# Refining a nanobody against a cupin protein

The target is a mannose-6-phosphate isomerase-like protein of the cupin superfamily, from Actinomycetota.

Target sequence, possibly a single domain: MNQNVVSDSADVYPAKFVSKPWGREMIFAEIDDLYVGKVLYVNAGESLSLQLHNEKTETICVVAGRGRLEFGSDPDALEGAAFGPGDVVHLPAGVLHRLSAEENLVVAEVSTAFSGWRDDVVRVDDRYGRSGTTAP

Starting nanobody sequence: QVQLQESGGGLVQAGGSLRLSCAASGTTLSLYLNGWYRQAPGKEREFVATIAPRGITNYADSVKGRFTISRDNAKNTVYLQMNSLKPEDTAVYYCAVWDTYSGTKRYWGQGTQVTVSS

A model of the two together, with the target as the first chain:
């Protein structure tokens, strides 16, 4: 890992982008032991994995586009909701969730930056071959 | 060849306790989401509890505070401790693992009967 998107001194830095099979994410904050801030760019027709976190809690908000959010405790009986601009969801640790884009979707995310947050994903289903892993 | 074998079911009076076990082979439970479901006569199979690889658990509202899911990684076995049992808990209990390396399926055990008499 080269450098955080947020430094110890006030300065202006380019955003860090991470490629994903469904699109890309822009990391704009990584403050150890406090918070992570990201923007997710999800290409139309793509979907994130069905996943939960052991310890991470997160809140996500749609900035642009349209999608669906599936969530719940029972992998066989997820709730689903349309997820569009201005919609917000808080996802506690242990809650299964899957975000899918109907249109190109832009989502803001904040989450907890506890020790080990980078590997805290349990994928239950993934169309991109990452099931059972923590791979980005 | 994922195989799950439940045990520990039986007849118990209301207010009693039982501990179910699910021994696994052909998979490593600690790598995947594990769970317990139950099916009462004439009803659909319903969620009871899950445990994630690093130990976070979830429970159906109807069992919170009474049931505890746990796992012994050395024995490759997941447990369901059932306390304060009610007649409504009568069902066949199934364990499950979401072993996505072996496929895209969740795997089920054969089930163990729990009967709670009033």
């Amino acid at each position: 890992m080269n450098q955080n998107v947020v430094s110890d001194s006030a300065d202006v830095y380019p955003a860090k982008f991470v490629s994903k099979p469904w699109g890309r994410e822009m990391i704009f904050a990584e403050i150890d032991d406090l918070y992570v801030g990201k923007v997710l760019y999800v290409n139309a027709g793509e979907s994130l994995s069905l996943q939960l976190h052991n310890e991470k809690t997160e809140t996500i908000c749609v900035v642009a586009g349209r999608g669906r959010l599936e969530f719940g405790s029972d992998p066989d009986a997820l709730e689903g909701a349309a997820f569009g601009p201005g919609d917000v969801v808080h996802l506690p640790a242990g809650v299964l969730h899957r975000l899918s884009a109907e249109e190109n979707l832009v989502v803001a995310e904040v989450s907890t930056a506890f020790s080990g947050w980078r590997d805290d994903v349990v994928r239950v289903d993934d169309r991109y071959g990452r099931s059972g892993t923590t791979a980005p | 060849q994922v195989q799950l074998q439940e045990s520990g079911g039986g007849l118990v009076q209301a207010g009693g306790s039982l501990r179910l076990s699910c021994a696994a082979s052909g998979t490593t439970l600690s790598l995947y989401l594990n769970g317990w479901y139950r099916q009462a006569p004439g009803k659909e199979r319903e969620f009871v509890a899950t445990i994630a690889p690093r130990g976070i658990t979830n429970y159906a509202d109807s069992v919170k505070g009474r049931f505890t899911i746990s796992r012994d990684n050395a024995k490759n076995t997941v447990y369901l401790q059932m306390n304060s049992l009610k007649p409504e808990d009568t069902a066949v209990y199934y364990c499950a693992v979401w072993d996505t390396y072996s496929g895209t399926k969740r795997y089920w055990g054969q089930g163990t009967q729990v009967t709670v008499s009033s």

The target's site combines a nonpolar patch (Leu52, Pro75, Val122, Val124) with polar positions such as Asn54, Ser73 and Ser131 and the acidic Asp74, Asp76 and Asp125. Numbering is sequential along each chain and follows no antibody scheme.

All structures and outcomes here are computed predictions, untested by experiment. Each round mutates the reference, meaning the best design so far, and every mutation is in the binder.

## Round 1

Problem: Would Leu33 to Lys with Arg54 to Thr hurt the binder's grip?

Solution: Yes, predicted binding weakens, and the starting design remains the reference. Leu33 rests against target Leu52 and Val124, while Arg54 contacts target Asn54 and pairs with Asp120. The variant cannot be placed reliably, so a buried charge or a lost salt bridge is only a possible cause.

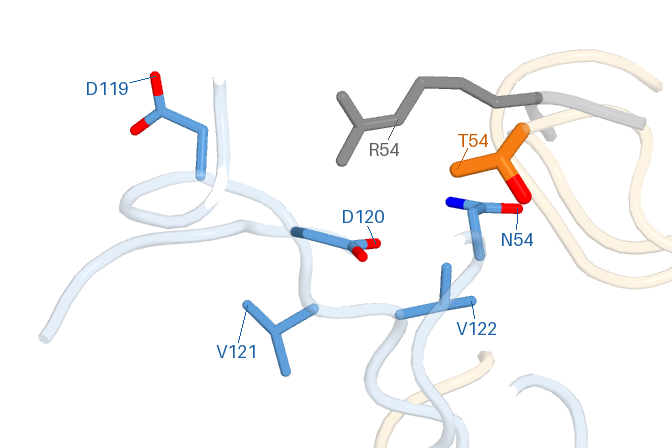
Arg54 to Thr is overlaid on the reference pose near target Asn54 and Asp120, with the old side chain gray, the new orange and target residues blue. Throughout, dashed lines are the polar contacts of just the one model drawn; the text goes by what most predictions agree on, which may be fewer bonds.

## Round 2

Problem: Label Thr100 to Asp with Tyr101 to His as a gain, a loss or neutral for binding.

Solution: A large predicted gain, and this becomes the reference. In CDR3, Thr100 simply lies against target Ser131, whereas Asp100 hydrogen-bonds to it and to the target's Asp126 backbone. These bonds plausibly outweigh repulsion from nearby target Asp125. Neither residue at binder position 101 makes steady contact here, but the mutations are not tested separately.

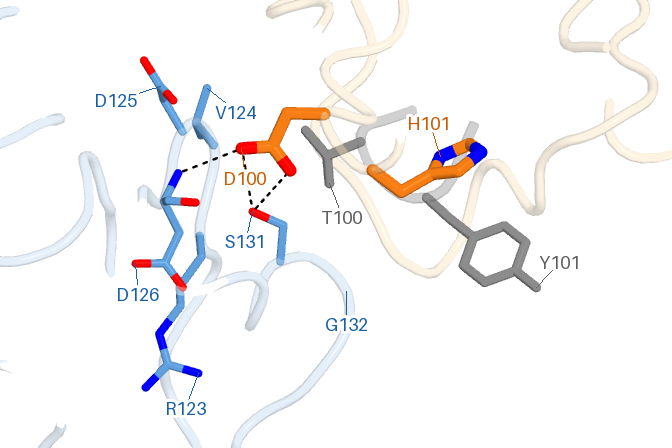
Thr100 to Asp and Tyr101 to His appear beside target Asp125, Asp126 and Ser131.

## Round 3

Problem: Is Tyr32 to Phe with Asn58 to Gln an improvement or a regression?

Solution: Neither; modelled binding is on par, and the reference stays. Phe32 keeps tyrosine's packing against target Ser131 and Gly132, suggesting that the hydroxyl is dispensable. The longer Gln58 adds a hydrogen bond to target Ser73, while binder Lys105 loses contact with target Asp125.

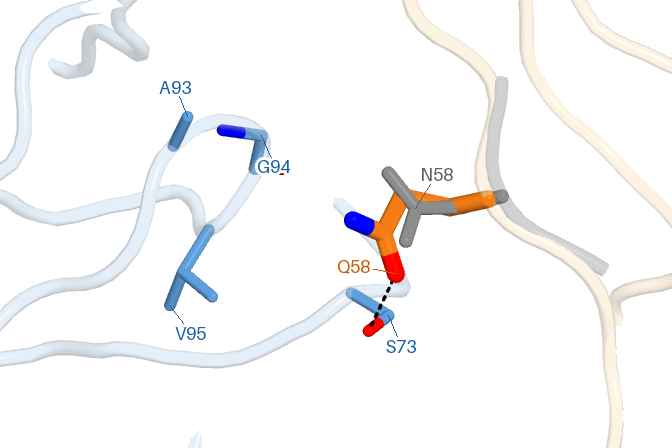
Asn58 to Gln appears beside target Ser73 and Gly94.

## Round 4

Problem: Does Pro53 to Gln with Asp100 to Tyr retain, exceed or fall short of the reference's binding?

Solution: It is predicted to fall far short and is discarded. No dependable pose emerges. Rigid Pro53 sits against target Val122 and may shape CDR2, while bulky tyrosine probably cannot reproduce the hydrogen bonds of Asp100.

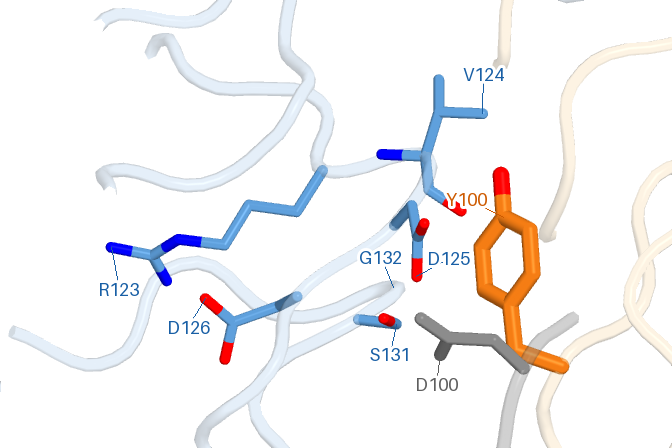
Asp100 to Tyr is shown with target Asp125, Asp126 and Ser131.

## Round 5

Problem: Is Tyr32 to Phe with Thr50 to Trp worse at binding than the reference?

Solution: No, it is predicted to be better, and both mutations carry forward. Thr50 has no steady contact, but Trp50 reaches target Leu52, Pro75 and Gly94 and hydrogen-bonds to the Ser73 backbone. Its large indole seems to fill unused space, although binder Ile56 loses packing on target Ala93 and Gly94. Phe32 keeps its predecessor's contacts, but neither mutation's share is isolated.

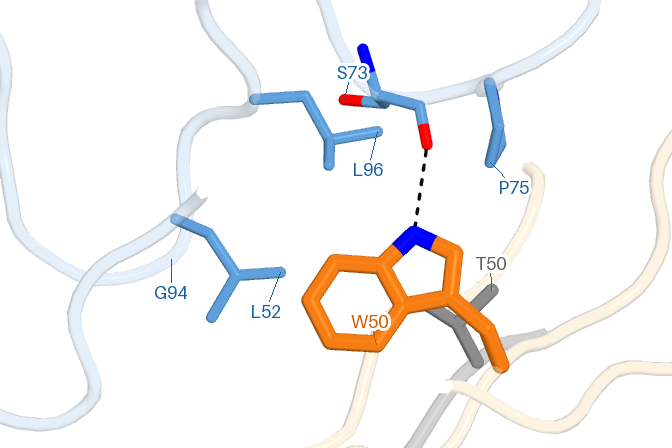
Thr50 to Trp is shown among target Leu52, Ser73, Pro75 and Gly94.

## Round 6

Problem: Is Phe32 to Val with Arg54 to Phe expected to increase affinity?

Solution: No; a large decrease is expected, so the reference holds. Val32 loses the ring's contacts with target Ser131 and Gly132, presumably for lack of reach. Phe54 only grazes target Asn54, against which arginine packs. Binder His101, which by now rests on target Ser131, loses that packing too.

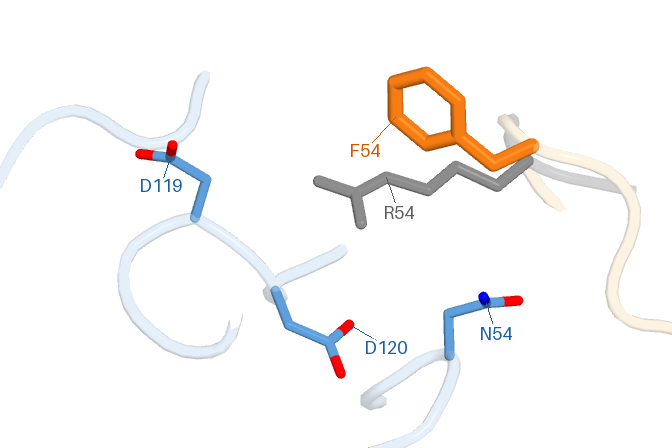
Arg54 to Phe appears near target Asn54 and Asp120.

## Round 7

Problem: Would Phe32 to Ile with Ala52 to Asn loosen the binder's hold?

Solution: Yes, computed binding weakens sharply, and neither mutation is kept. Without a trustworthy pose, the reasons are inferred. Branched isoleucine may fit target Ser131 and Gly132 less well than a flat ring does. Ala52 just brushes target Leu52, Asn54 and Val122, where a larger, polar side chain may be crowded.

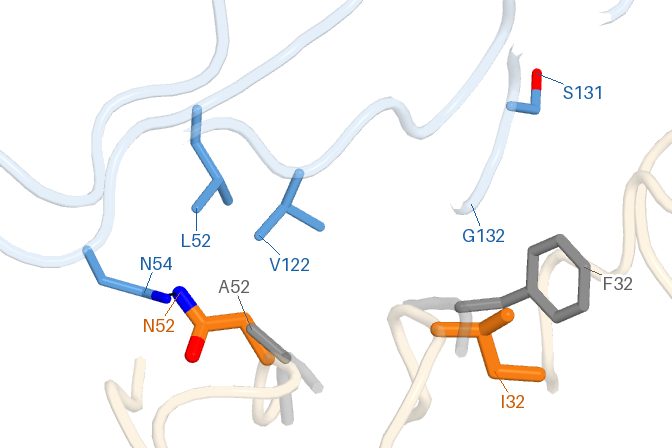
Ala52 to Asn and Phe32 to Ile appear with target Leu52, Val122, Ser131 and Gly132.

## Round 8

Problem: Classify Trp50 to Leu with Arg54 to Thr as a gain, a loss or neutral.

Solution: A large predicted loss, leaving the reference unchanged. The variant's placement is uncertain. Leucine offers less surface to target Leu52 and Pro75 and lacks the indole NH that can bond to the Ser73 backbone. Replacing Arg54, which lies against target Asn54, may also contribute.

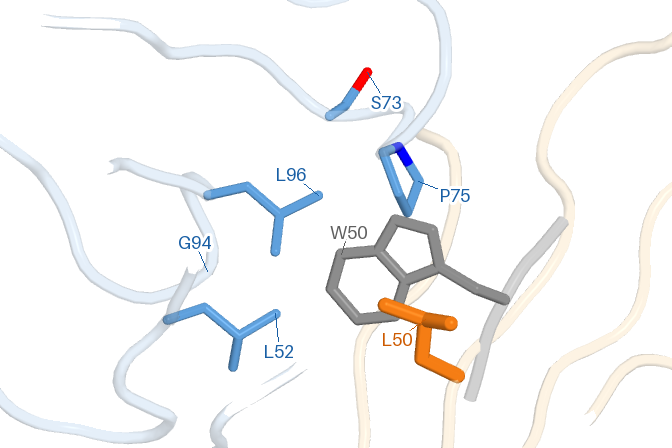
Trp50 to Leu is drawn with target Leu52, Ser73 and Pro75.

## Round 9

Problem: For binding, is Asp100 to Thr with His101 to Gly an improvement or a regression?

Solution: A steep predicted regression, which is set aside. Thr100 still hydrogen-bonds to target Ser131 but loses the Asp126 backbone. Gly101 gives up histidine's packing on target Ser131 and its bond to that backbone. Binder Lys105 gains a salt bridge to target Asp125, apparently too little to compensate.

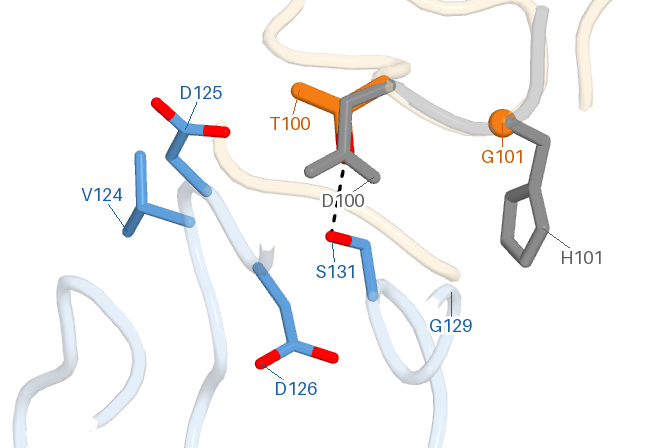
Asp100 to Thr and His101 to Gly appear beside target Asp126 and Ser131.

## Round 10

Problem: Does Arg54 to Gly with Asn58 to Gln match, exceed or fall short of the reference?

Solution: It exceeds it in predicted binding and becomes the reference. Gly54 gives up most contact with target Asn54, and Gln58 trades a hydrogen bond to target Ser73 for packing. Their neighbours gain, however: binder Ala52 settles against target Val122, and the backbones of binder Pro53 and Ile56 hydrogen-bond to target Asn54. Glycine's flexibility may let CDR2 seat more closely, though the paired change leaves the credit unresolved.

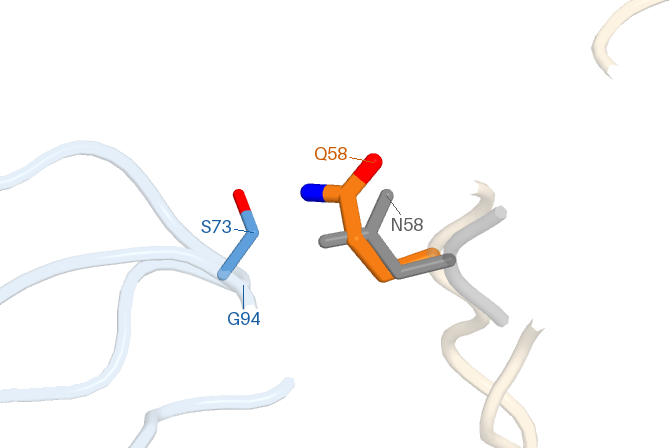
Asn58 to Gln is shown with target Ser73 and Gly94.

## Round 11

Problem: Does Gly54 to Phe with Ile56 to Glu bind worse than the reference?

Solution: Yes, far worse in the prediction, so both are dropped. No convincing pose is found. Ile56 lies against target Asn54, Ala93 and Gly94, which offer no positive partner for glutamate. Phenylalanine may also restrict the loop where Gly54 skims target Asn54.

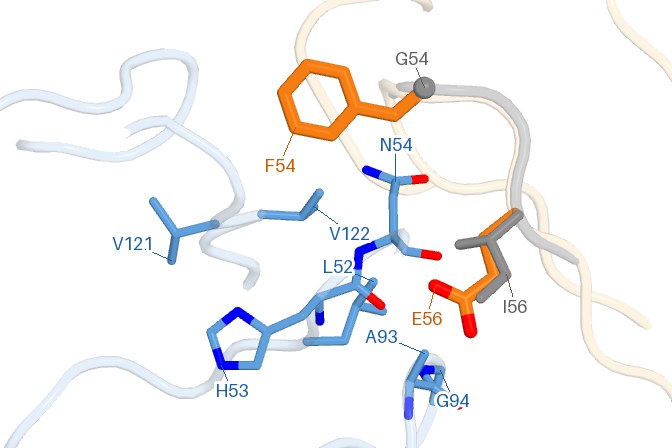
Ile56 to Glu and Gly54 to Phe are overlaid on the reference pose near target Asn54, Ala93 and Gly94.

## Round 12

Problem: Should Leu33 to Asn with Asp100 to Asn raise affinity?

Solution: No; a large drop is expected, and the reference stands. The bound arrangement is unresolved. Polar Asn33 probably suits target Val124 less well than leucine does. Asn100 removes the like charge near target Asp125, but may disturb the bonds to target Asp126 and Ser131.

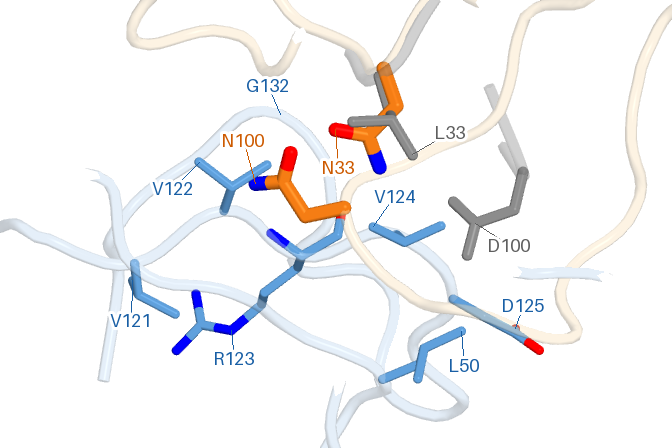
Asp100 to Asn and Leu33 to Asn are overlaid on the reference pose near target Val124 and Asp125.

## Round 13

Problem: Would Gly55 to Arg with Ile56 to His hurt binding?

Solution: No, predicted binding holds about steady, and the reference is retained. Arg55 hydrogen-bonds with target Asn54, which glycine hardly reaches. His56 preserves isoleucine's packing on target Asn54, Ala93 and Gly94. Packing elsewhere is both gained and lost, so the changes may cancel.

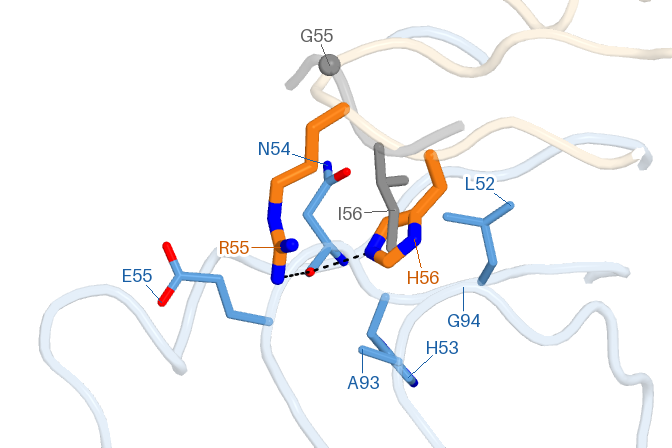
Ile56 to His and Gly55 to Arg appear beside target Asn54, Ala93 and Gly94.

## Round 14

Problem: Label Leu31 to Lys with Lys105 to His as a gain, a loss or neutral.

Solution: Neutral for modelled binding, so neither carries forward. Either residue at binder position 31 only brushes target Gly132. His105 replaces lysine's salt bridge to target Asp125 with hydrogen bonds to Asp125 and Asp76, seemingly an even exchange.

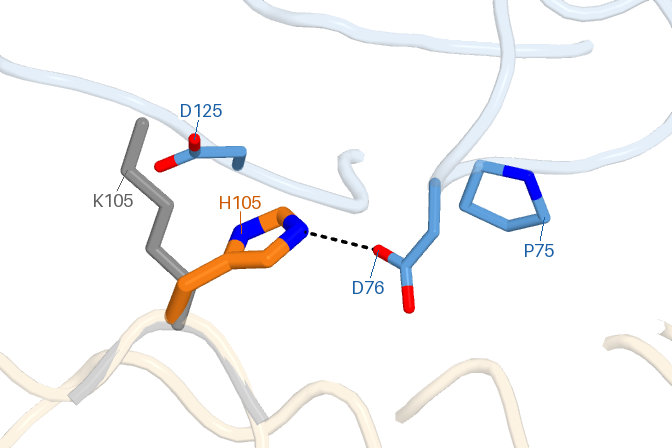
Lys105 to His is drawn with target Asp76 and Asp125.

## Round 15

Problem: Is Trp98 to Tyr with Arg106 to Asn an improvement or a regression?

Solution: A large regression in computed binding, and the reference stays. Tyr98 keeps tryptophan's packing partners, target Pro75 and Val124, and adds a hydrogen bond to Asp76. Short, neutral Asn106 loses the salt bridge to that aspartate, and binder Trp50 loses target Pro75. New hydrogen bonds apparently cannot replace the lost charge pairing and packing.

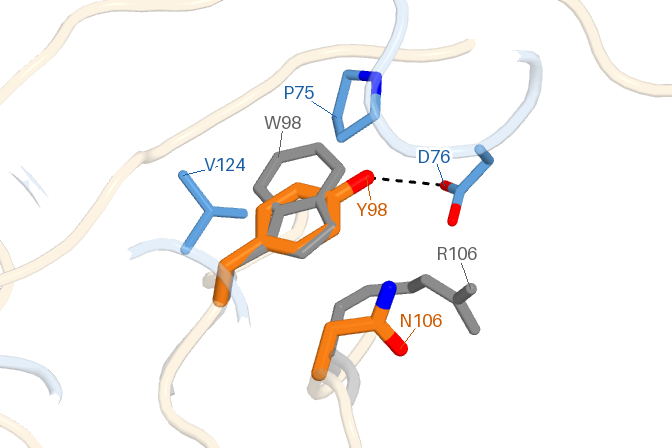
Trp98 to Tyr and Arg106 to Asn appear with target Pro75, Asp76 and Val124.

## Round 16

Problem: Determine whether Leu31 to Gly with Pro53 to Ile retains, exceeds or falls short of the reference's binding.

Solution: It falls far short in the prediction and is not kept. The variant has no reliable pose. Losing proline's ring may disrupt contacts with target Val122 and Asn54. Leu31 scarcely meets target Gly132, but glycine there could loosen CDR1.

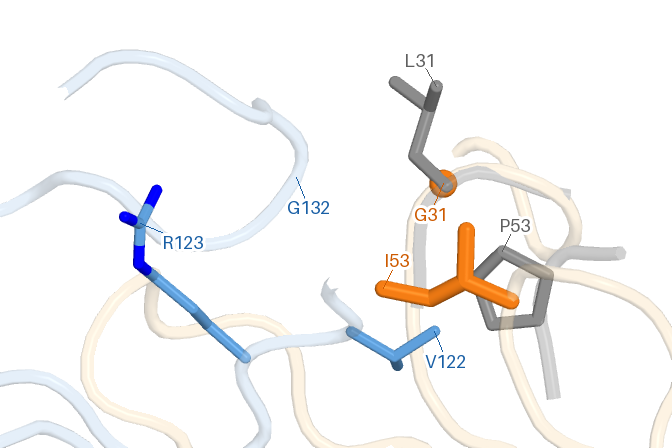
Pro53 to Ile and Leu31 to Gly are overlaid on the reference pose near target Val122 and Gly132.

## Round 17

Problem: Is Gln58 to Tyr with Asp100 to Tyr worse at binding than the reference?

Solution: Yes, it is predicted to be much worse and is discarded. Its placement is too uncertain to interpret. The rings may crowd target Ser73, where Gln58 rests, or forfeit the bonds from Asp100 to target Asp126 and Ser131.

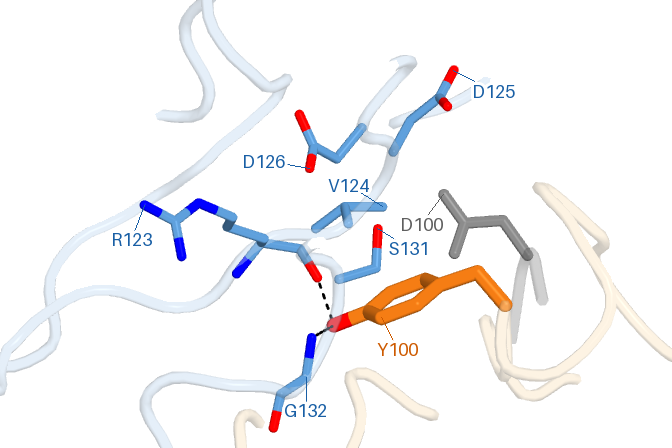
Asp100 to Tyr appears near target Asp125, Asp126 and Ser131.

## The final design

The best design comes from round 10, with predicted binding far better than at the start and a confidently modelled interface. It carries Tyr32 to Phe, Thr50 to Trp, Arg54 to Gly, Asn58 to Gln, Thr100 to Asp and Tyr101 to His.

Final sequence: QVQLQESGGGLVQAGGSLRLSCAASGTTLSLFLNGWYRQAPGKEREFVAWIAPGGITQYADSVKGRFTISRDNAKNTVYLQMNSLKPEDTAVYYCAVWDDHSGTKRYWGQGTQVTVSS

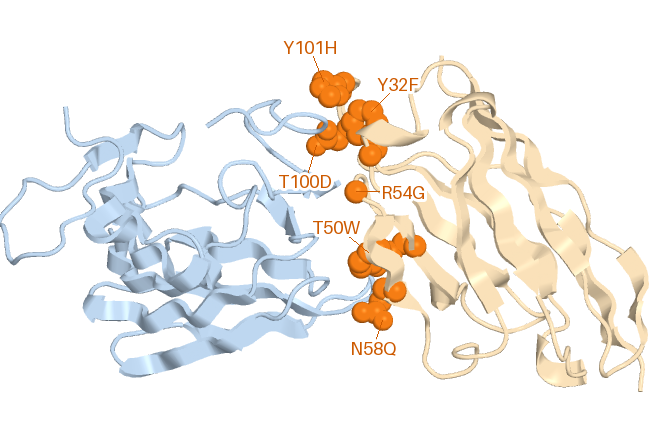
The final complex shows the target in pale blue, the binder in pale orange and the mutated side chains as orange spheres.

## What this target wants

Because the mutations come in pairs, preferences at single positions are inferences. The predictions favor covering the target's nonpolar patch with binder Leu33, Trp50, Pro53 and Trp98, and laying an aromatic ring at position 32 against target Ser131 and Gly132. Small residues at binder positions 52 and 54 appear to help the CDR2 backbone meet target Asn54.

Around that patch, they favor binder Asp100 and His101 hydrogen-bonding to the target loop spanning Asp126 to Ser131, binder Arg106 pairing with target Asp76, and a cation or hydrogen-bond donor at position 105 facing target Asp125. Framework Tyr37 and Phe47 contact target Asp74. Binder positions 31, 55, 56 and 58 tolerate some variation.

The predictions disfavor variants with polar residues at binder position 33, branched aliphatic ones at 32, bulky rings at 54 or 100, or replacements for Pro53, Arg106 or either interface tryptophan.